# Design review: a minibinder against [ribosomal protein bS18]-alanine N-acetyltransferase

The target was [ribosomal protein bS18]-alanine N-acetyltransferase.

Target sequence: MRIAPARVKDVAGVVLLEREIVEAPHWAEAEYVAIVDAVEGSLRRCLLVAWQDEAMMGFAVGKVIGAEAELESVAVRSSARRGGVGLALCAAVVDWAWAQGAEGMDLEVRASSAGAIGLYRRLGFQDAGRRRGYYSDPQEDAVLMRLEQG

Starting binder sequence: DEDDDEEFIREMEEEFRRALAAAGNDRSPEAIDRIIRAMFRGIGRGNYRRRRLLRRLLFRLLRQ

Predicted structure:
Amino acid sequence: MRIAPARVKDVAGVVLLEREIVEAPHWAEAEYVAIVDAVEGSLRRCLLVAWQDEAMMGFAVGKVIGAEAELESVAVRSSARRGGVGLALCAAVVDWAWAQGAEGMDLEVRASSAGAIGLYRRLGFQDAGRRRGYYSDPQEDAVLMRLEQG
Amino acid sequence: DEDDDEEFIREMEEEFRRALAAAGNDRSPEAIDRIIRAMFRGIGRGNYRRRRLLRRLLFRLLRQ
């Protein structure tokens, strides 16, 4: 399994995969293209894809603004979910963010997502707060988590 | 509450505009980055709510 930045030609596959995944952001294709085509600036984003041979196993999106990073999305194909793909994708986004000069990374996650929360804790994210009723369909609290560099 | 959040966002947008004007409207990545870093330093690391609000504001402003 290898992780690499998405190319424009990979975006269609990302869209197909994320449409299969309820918790994915379900962004328009143009949003993903904008990440891949972006020129460097004060706002930086990455779209990373996990591959097993030619099969797309998952993807992740991160962003950096100044010294602050955010893990925007992580999506893993349902058939691949216990193979360490999510952990590898998140670790790669963290490494990318540190290379961009980020000093910390934040994320939000549904409070009921115990598997995801456990994964983030394995990476060193710590609880940083809670937002009541943050999510909809169904309504649910968000757990806020933060990873500090160093 | 929401009223405090809206006031904070308005204050931060004004701060960004004032800092940009003080820098002669220099929109180079380096100049913008200096403004952004200063704004985050002003909030403090433990105020996760306000830091998140600022990130969301800046994401909107920088996409334009």
């Amino acid at each position: 399994m290898r992780i690499a930045p998405a190319r424009v030609k990979d975006v269609a596959g990302v869209v197909l995969l994320e449409r299969e995944i309820v918790e994915a952001p379900h962004w328009a294709e143009a949003e993903y293209v904008a990440i891949v085509d972006a020129v460097e600036g004060s706002l930086r984003r990455c779209l990373l894809v996990a591959w097993q041979d030619e099969a797309m196993m998952g993807f992740a999106v991160g962003k950096v603004i100044g010294a602050e990073a955010e893990l925007e999305s992580v999506a893993v194909r349902s058939s691949a979910r216990r193979g360490g793909v999510g952990l590898a994708l998140c670790a790669a986004v963290v490494d990318w963010a540190w290379a961009q000069g980020a000093e910390g990374m934040d994320l939000e996650v549904r409070a009921s997502s115990a598997g995801a929360i456990g994964l983030y804790r394995r990476l060193g994210f710590q609880d940083a707060g809670r937002r009541r009723g943050y999510y909809s369909d169904p309504q649910e609290d968000a757990v806020l988590m933060r990873l500090e560099q160093g | 509450d929401e009223d405090d959040d809206e006031e904070f966002i308005r204050e931060m947008e004004e701060e960004f505009r004032r800092a940009l004007a003080a820098a002669g409207n220099d929109r180079s990545p380096e100049a913008i980055d200096r403004i952004i870093r200063a704004m985050f330093r002003g909030i403090g690391r433990g105020n996760y709510r306000r830091r998140r609000l600022l990130r969301r504001l800046l994401f909107r402003l920088l996409r334009q």

Every structure and binding effect described here was computed, and none was measured.

## Step 1: F40K, R45D and R52V

With F40K, R45D and R52V together, the binder was predicted to bind worse than the starting design, which remained the reference. In helix 2, Lys40 kept the phenylalanine's contact with target Glu68 and added a salt bridge. In the following loop, however, Asp45 lost the arginine's bridge to target Glu148, and in helix 3, Val52 only grazed target Glu108, against which Arg52 had rested. These losses may have outweighed the new bridge.

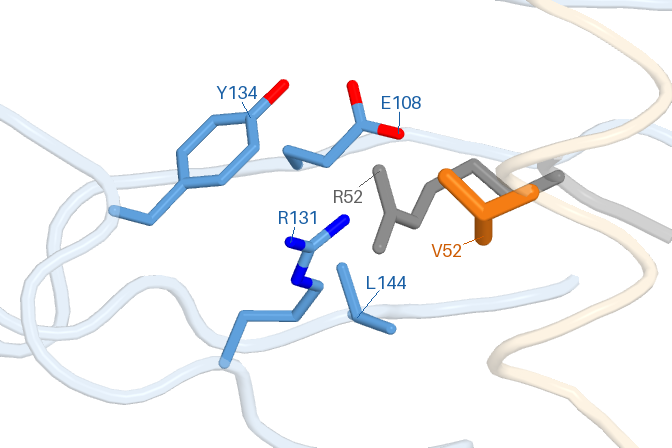
R52V beside target Glu108 and Arg131, with the old side chain in gray, the new one in orange and target residues in blue. Each close-up shows one of several predicted models, with close polar atoms joined by dashes; the discussion ignores those that don't recur across predictions.

## Step 2: P29T

P29T improved predicted binding and became part of the reference. Like the proline, Thr29 in helix 2 lay against target Gly41 and made a backbone hydrogen bond to target Ser42. The unchanged contacts did not explain the gain, although releasing proline's constraint on the backbone may have helped.

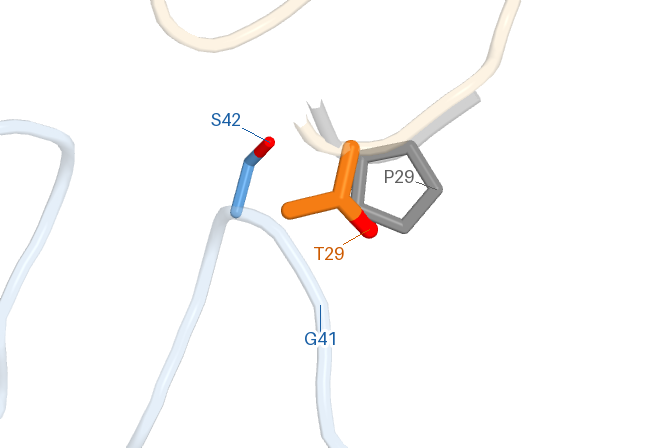
P29T next to target Gly41 and Ser42.

## Step 3: L62M

Predicted affinity fell with L62M, so the leucine stayed. Near the end of helix 3, Leu62 had touched target Ser42 and Leu43, whereas methionine reached only Leu43. Binder Thr29 also lost its hydrogen bond to Ser42, suggesting that the more flexible side chain seated this target loop less well.

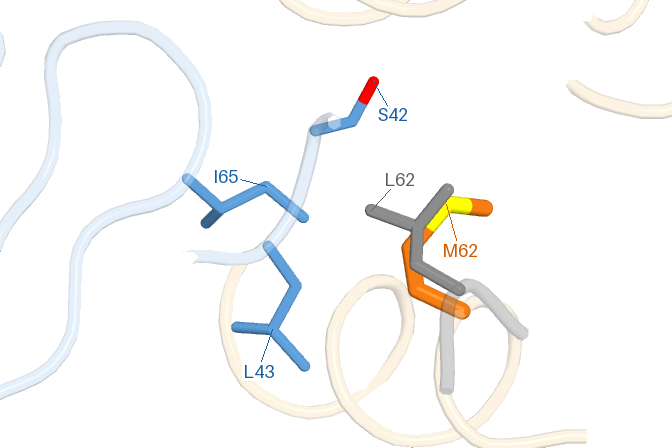
L62M with target Ser42, Leu43 and Ile65.

## Step 4: D33Y, I36L and F59Y

The variant carrying D33Y, I36L and F59Y was predicted to bind far worse and was dropped. In helix 2, Tyr33 exchanged a hydrogen bond to target Ser42 for one to the target's Gly101 backbone and leaned on Gly66 and Ala67. Leu36 touched target Gly66 as well as Ile65, and in helix 3, Tyr59 traded target Arg45 for Ile65.

The binder also lost Thr29's hydrogen bond to target Ser42 and Arg63's salt bridge to target Glu31. The new contacts apparently could not replace these polar links, though no edit could be blamed individually.

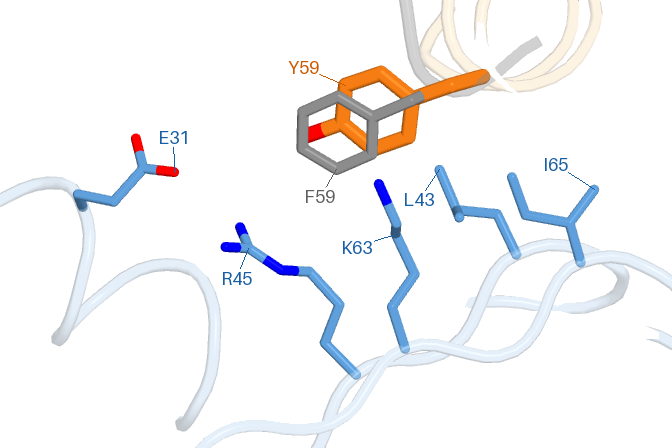
F59Y among target Leu43, Arg45, Lys63 and Ile65.

## Step 5: F59H

F59H was expected to enhance affinity, and it joined P29T in the reference. Histidine preserved the phenylalanine's contacts with target Leu43, Arg45 and Lys63 while adding a hydrogen bond to Lys63. Binder Asp33 also gained a salt bridge to target Arg44. A small ring able to accept a hydrogen bond plausibly suited this partly hydrophobic, partly basic patch.

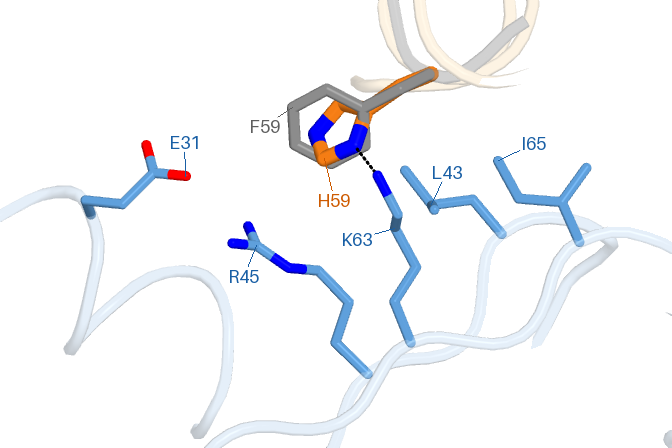
F59H among target Leu43, Arg45 and Lys63.

## Step 6: R37E and F40L

Pairing R37E with F40L in helix 2 reduced predicted binding, and neither was kept. Arg37 had rested on target Ala67, but Glu37 found no lasting partner. Leu40 still met target Glu68, while binder Asp33 lost its bridge to target Arg44. An added negative charge may have been unwelcome near this acidic surface, but losing the aromatic ring could also have mattered.

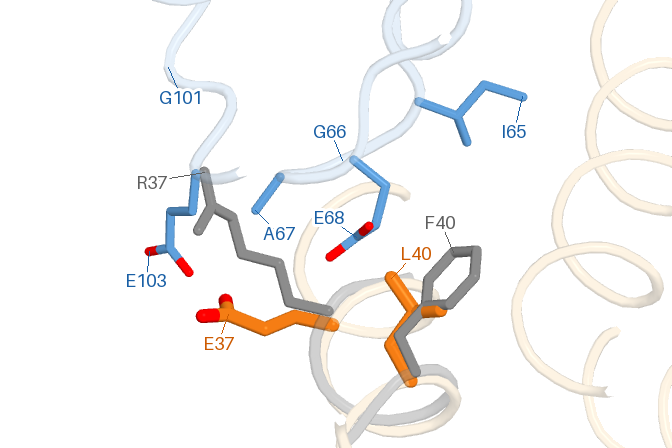
R37E and F40L near target Ala67, Glu68 and Glu103.

## Step 7: R55E

The R55E variant was predicted to bind worse, leaving the reference in place. From helix 3, Arg55 had formed salt bridges with Glu70, Asp106 and Glu108 on the target's strands. Glu55 paired with target Lys63 instead, but sat close to the like charge of Glu70. Binder Arg52 picked up a bridge to Glu70, which seemingly did not make up for reversing the charge that faced this acidic cluster.

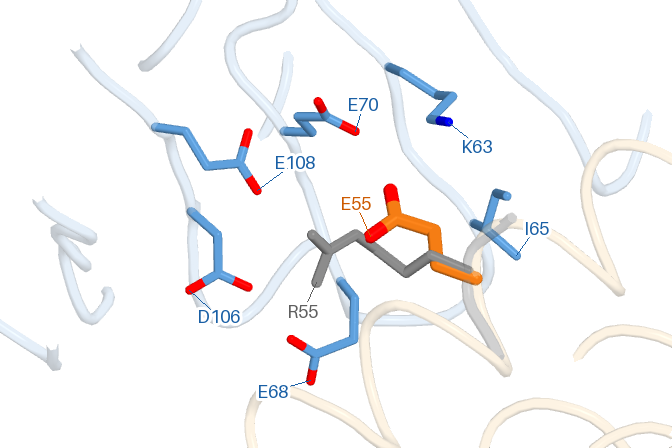
R55E with target Lys63, Glu70, Asp106 and Glu108.

## Step 8: L62I

L62I lowered predicted affinity and was set aside. Isoleucine touched target Ser42 and Leu43 just as leucine had. Elsewhere, binder Arg52 gained a hydrogen bond and packing with target Tyr134, while binder Asp33 lost its bridge to target Arg44. These mixed changes gave no clear explanation; branching nearer the backbone may have fitted the helix or the site less well.

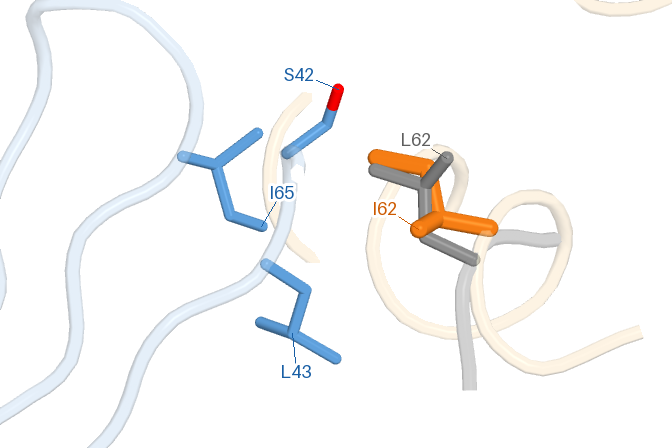
L62I beside target Ser42, Leu43 and Ile65.

## Step 9: R37L and R55N

Predicted binding was greatly reduced by R37L with R55N, and the pair was discarded. The binder settled into a different pose. Position 37 moved from target Ala67 to Ile65 and Glu68, while Asn55 lay against target Arg45 and hydrogen-bonded to target Lys63 and Glu72. Losing Arg55's salt bridges probably removed an anchor, consistent with step 7, although R37L may have contributed.

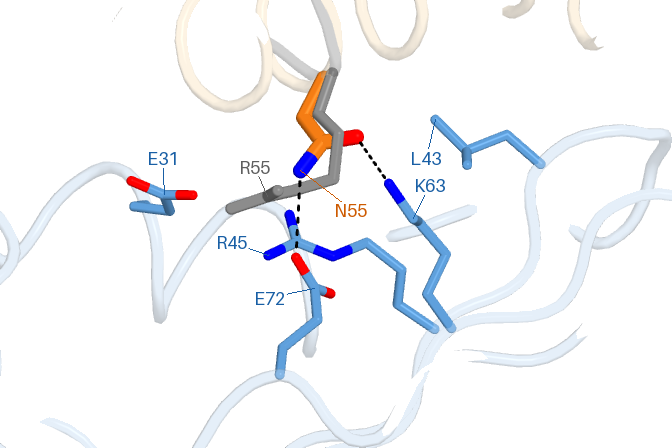
R55N near target Arg45, Lys63 and Glu72, with the old binder laid onto the new pose.

## Step 10: R51E

R51E was expected to reduce affinity and was not adopted. Arg51 in helix 3 had bridged to target Glu68, despite lying near target Arg146. Glutamate gave up that bridge and came close to the negative charge of target Asp106. The neighboring acids thus appeared to matter more here than the neighboring arginine.

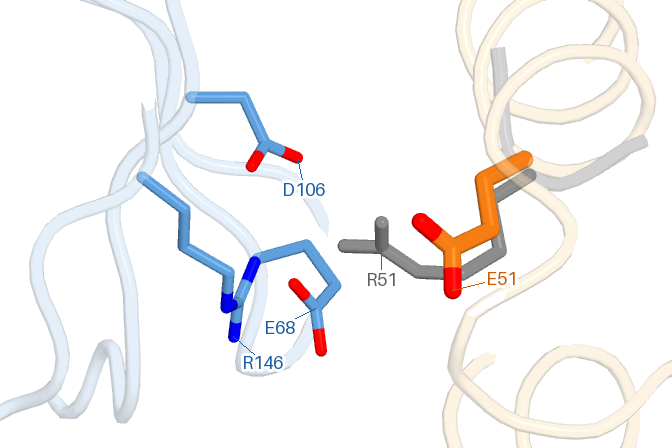
R51E with target Glu68, Asp106 and Arg146.

## Step 11: F40L, L62I and R63F

With F40L, L62I and R63F, predicted affinity fell steeply, and the reference stood. The variant could not be placed reliably on the target, so its contacts were unknown. Previously, Phe40 had covered target Glu68, Leu62 had met target Ser42 and Leu43, and Arg63 had bridged to target Glu31. L62I had already been unfavorable alone, and removing the charge at position 63 may have added to the cost.

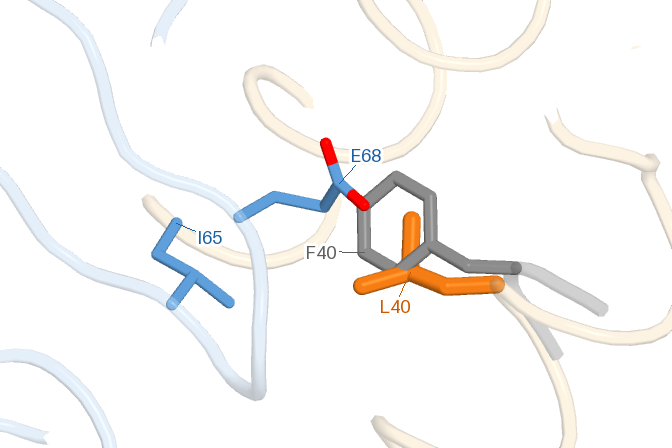
F40L next to target Ile65 and Glu68.

## Step 12: R37Y and R63H

R37Y and R63H gave a binder predicted to bind far worse, so both arginines stayed. Neither new residue held a steady contact: Tyr37 lost target Ala67, and His63 lost the salt bridge to target Glu31. Histidine, being shorter and mostly neutral, was probably a poor substitute in that bridge, but its effect was not separated from the tyrosine's.

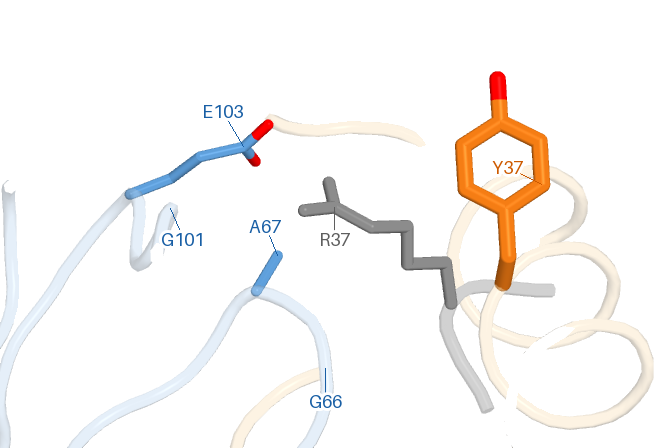
R37Y near target Gly66, Ala67 and Glu103.

## Step 13: T29F, D33S and R37K

Combining T29F, D33S and R37K sharply reduced predicted binding, and none was carried forward. Phe29 spread over target Gly41, Ser42 and Arg44 but lacked the threonine's backbone hydrogen bond. Ser33 lost the aspartate's links to target Ser42 and Arg44, and Lys37 only brushed target Ala67. As in step 4, a large predicted loss coincided with losing the hydrogen bonds to Ser42, hinting that extra bulk could not replace them.

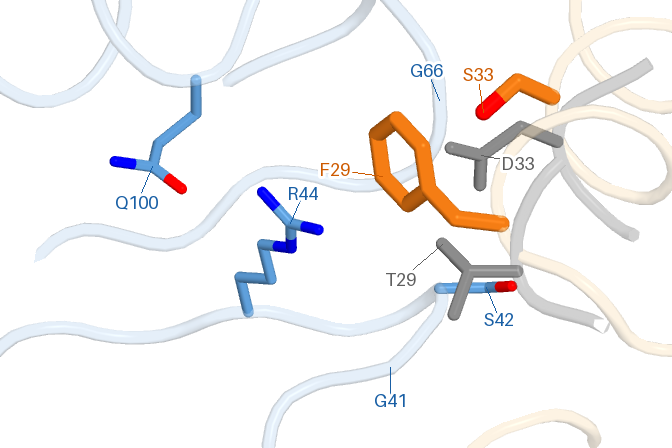
T29F and D33S beside target Gly41, Ser42 and Arg44.

## Step 14: L62F

After L62F, the binder was predicted to bind worse, and the reference kept Leu62. Phenylalanine touched the same target residues, Ser42 and Leu43, so the contacts did not account for the loss. With methionine and isoleucine also unfavorable, the site seemed to need leucine's particular shape as well as its hydrophobicity.

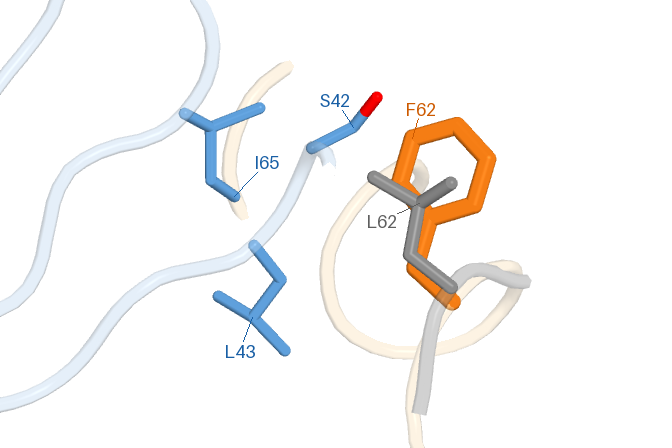
L62F with target Ser42, Leu43 and Ile65.

## Step 15: R45W, R51D and H59Y

R45W, R51D and H59Y together were expected to reduce affinity severely and were rejected. No trustworthy bound arrangement emerged. The edits removed the binder's Arg45, which had bridged to target Glu103 and Glu148, its Arg51, which had bridged to target Glu68, and its His59, which had hydrogen-bonded to target Lys63. Step 10 made the acid at position 51 a likely contributor, but the others' shares were unknown.

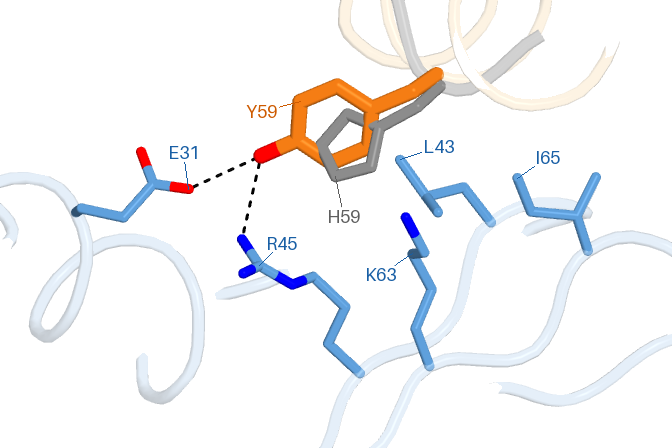
H59Y among target Leu43, Arg45 and Lys63.

## Step 16: I36Q, R45Q and H59R

Predicted affinity dropped a long way with I36Q, R45Q and H59R, and the reference was retained. The binder's placement was again too uncertain to assign contacts. On chemical grounds, Gln36 may have weakened hydrophobic contact with target Ile65, Gln45 could not form the loop's salt bridges, and Arg59 may have been repelled by target Arg45 and Lys63.

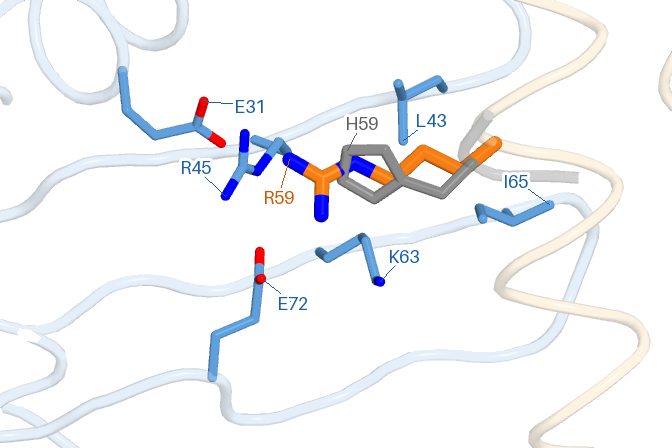
H59R near target Leu43, Arg45 and Lys63, with the variant laid onto the earlier design's pose.

## Step 17: R45K, Y48P and R49D

The binder with R45K, Y48P and R49D was predicted to bind better and became the reference. Lys45 kept the bridge to target Glu148, though not the one to Glu103. Early in helix 3, Pro48 retained the tyrosine's contact with target Ala128 and added Leu144. Arg49 had faced the like charge of target Arg131, whereas Asp49 lay against it and formed a salt bridge.

Binder Asp5 in helix 1 also paired with Arg131, and binder Arg52 reached target Tyr134, although the bridge from binder Asp33 to target Arg44 disappeared. Turning repulsion into attraction at Arg131 was a plausible source of the gain, but none of these edits was tested alone.

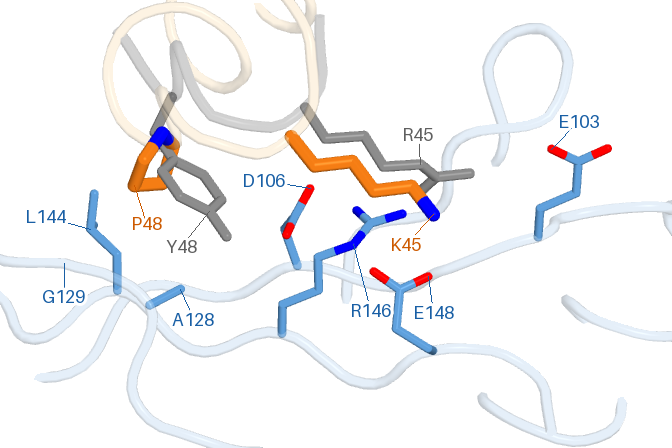
Y48P and R45K with target Ala128, Leu144, Arg146 and Glu148.

## Step 18: D33N and R41D

Predicted affinity rose with D33N and R41D, and both helix 2 edits entered the reference. Asn33 hydrogen-bonded to target Ser42 as the aspartate had, and binder position 41 made no persistent target contact before or after. The contacts therefore left the improvement unexplained, and neither edit could be given the credit.

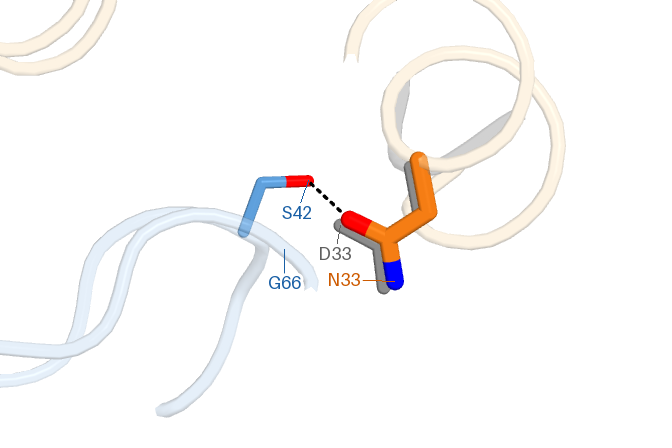
D33N beside target Ser42 and Gly66.

## Step 19: R37K

R37K left predicted binding essentially unchanged and was not taken up. In this reference, Arg37 formed a salt bridge with target Glu103, while Lys37 had no stable partner. That bridge seemed to contribute little. The result also suggested that the other edits drove the loss in step 13, although the surrounding sequence differed.

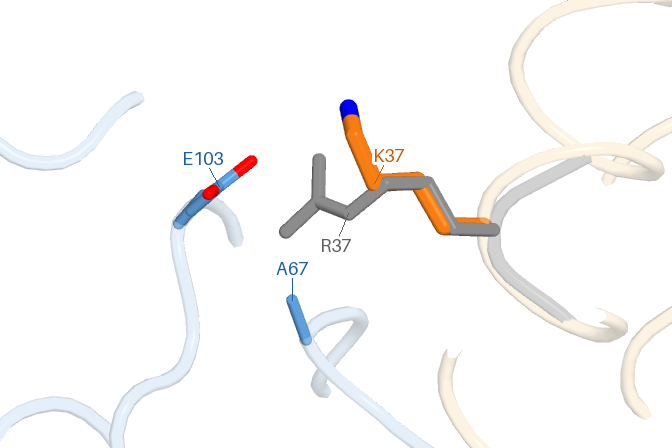
R37K near target Ala67 and Glu103.

## The final design

The best design was the reference from step 18, carrying P29T, D33N, R41D, R45K, Y48P, R49D and F59H. It was predicted to bind far better than the starting design, and its interface was modelled with confidence.

Final binder sequence: DEDDDEEFIREMEEEFRRALAAAGNDRSTEAINRIIRAMFDGIGKGNPDRRRLLRRLLHRLLRQ

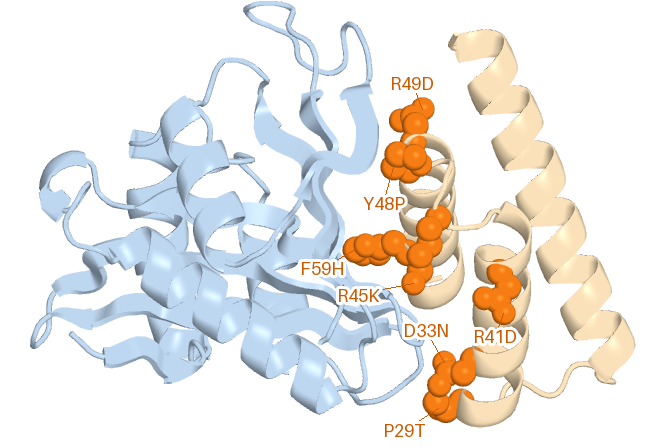
The whole final complex, with the target in pale blue, the binder in pale orange and side chains that differ from the start as orange spheres.

## What the predictions favored

The predictions favored charges matched to each local patch of the target. Binder Arg55 engaged target Glu70, Asp106 and Glu108, and binder Arg51 paired with target Glu68; glutamate at either position reduced predicted binding. Combined edits gave less direct support for a basic residue at binder position 45 facing target Glu148, Arg63 facing target Glu31, and Asp49 facing target Arg131, alongside Pro48 on target Ala128 and Leu144.

Around the target's Gly41 to Arg45 stretch, the preferred binder residues were Thr29, a hydrogen-bonding side chain such as Asn33, and Leu62, with His59 also reaching target Lys63. Binder Ile32 on target Ser42, Ile36 and Leu58 on target Ile65, and Phe40 and Arg52 on target Glu68 and Glu108, respectively, supplied further packing, though none was varied alone.

The changes to avoid, by these predictions, were acids at binder positions 51 and 55 and other hydrophobic residues in place of Leu62. Combinations that put large aromatics at position 29 or 33, or removed the positive charge at 45, 55 or 63, were also disfavored.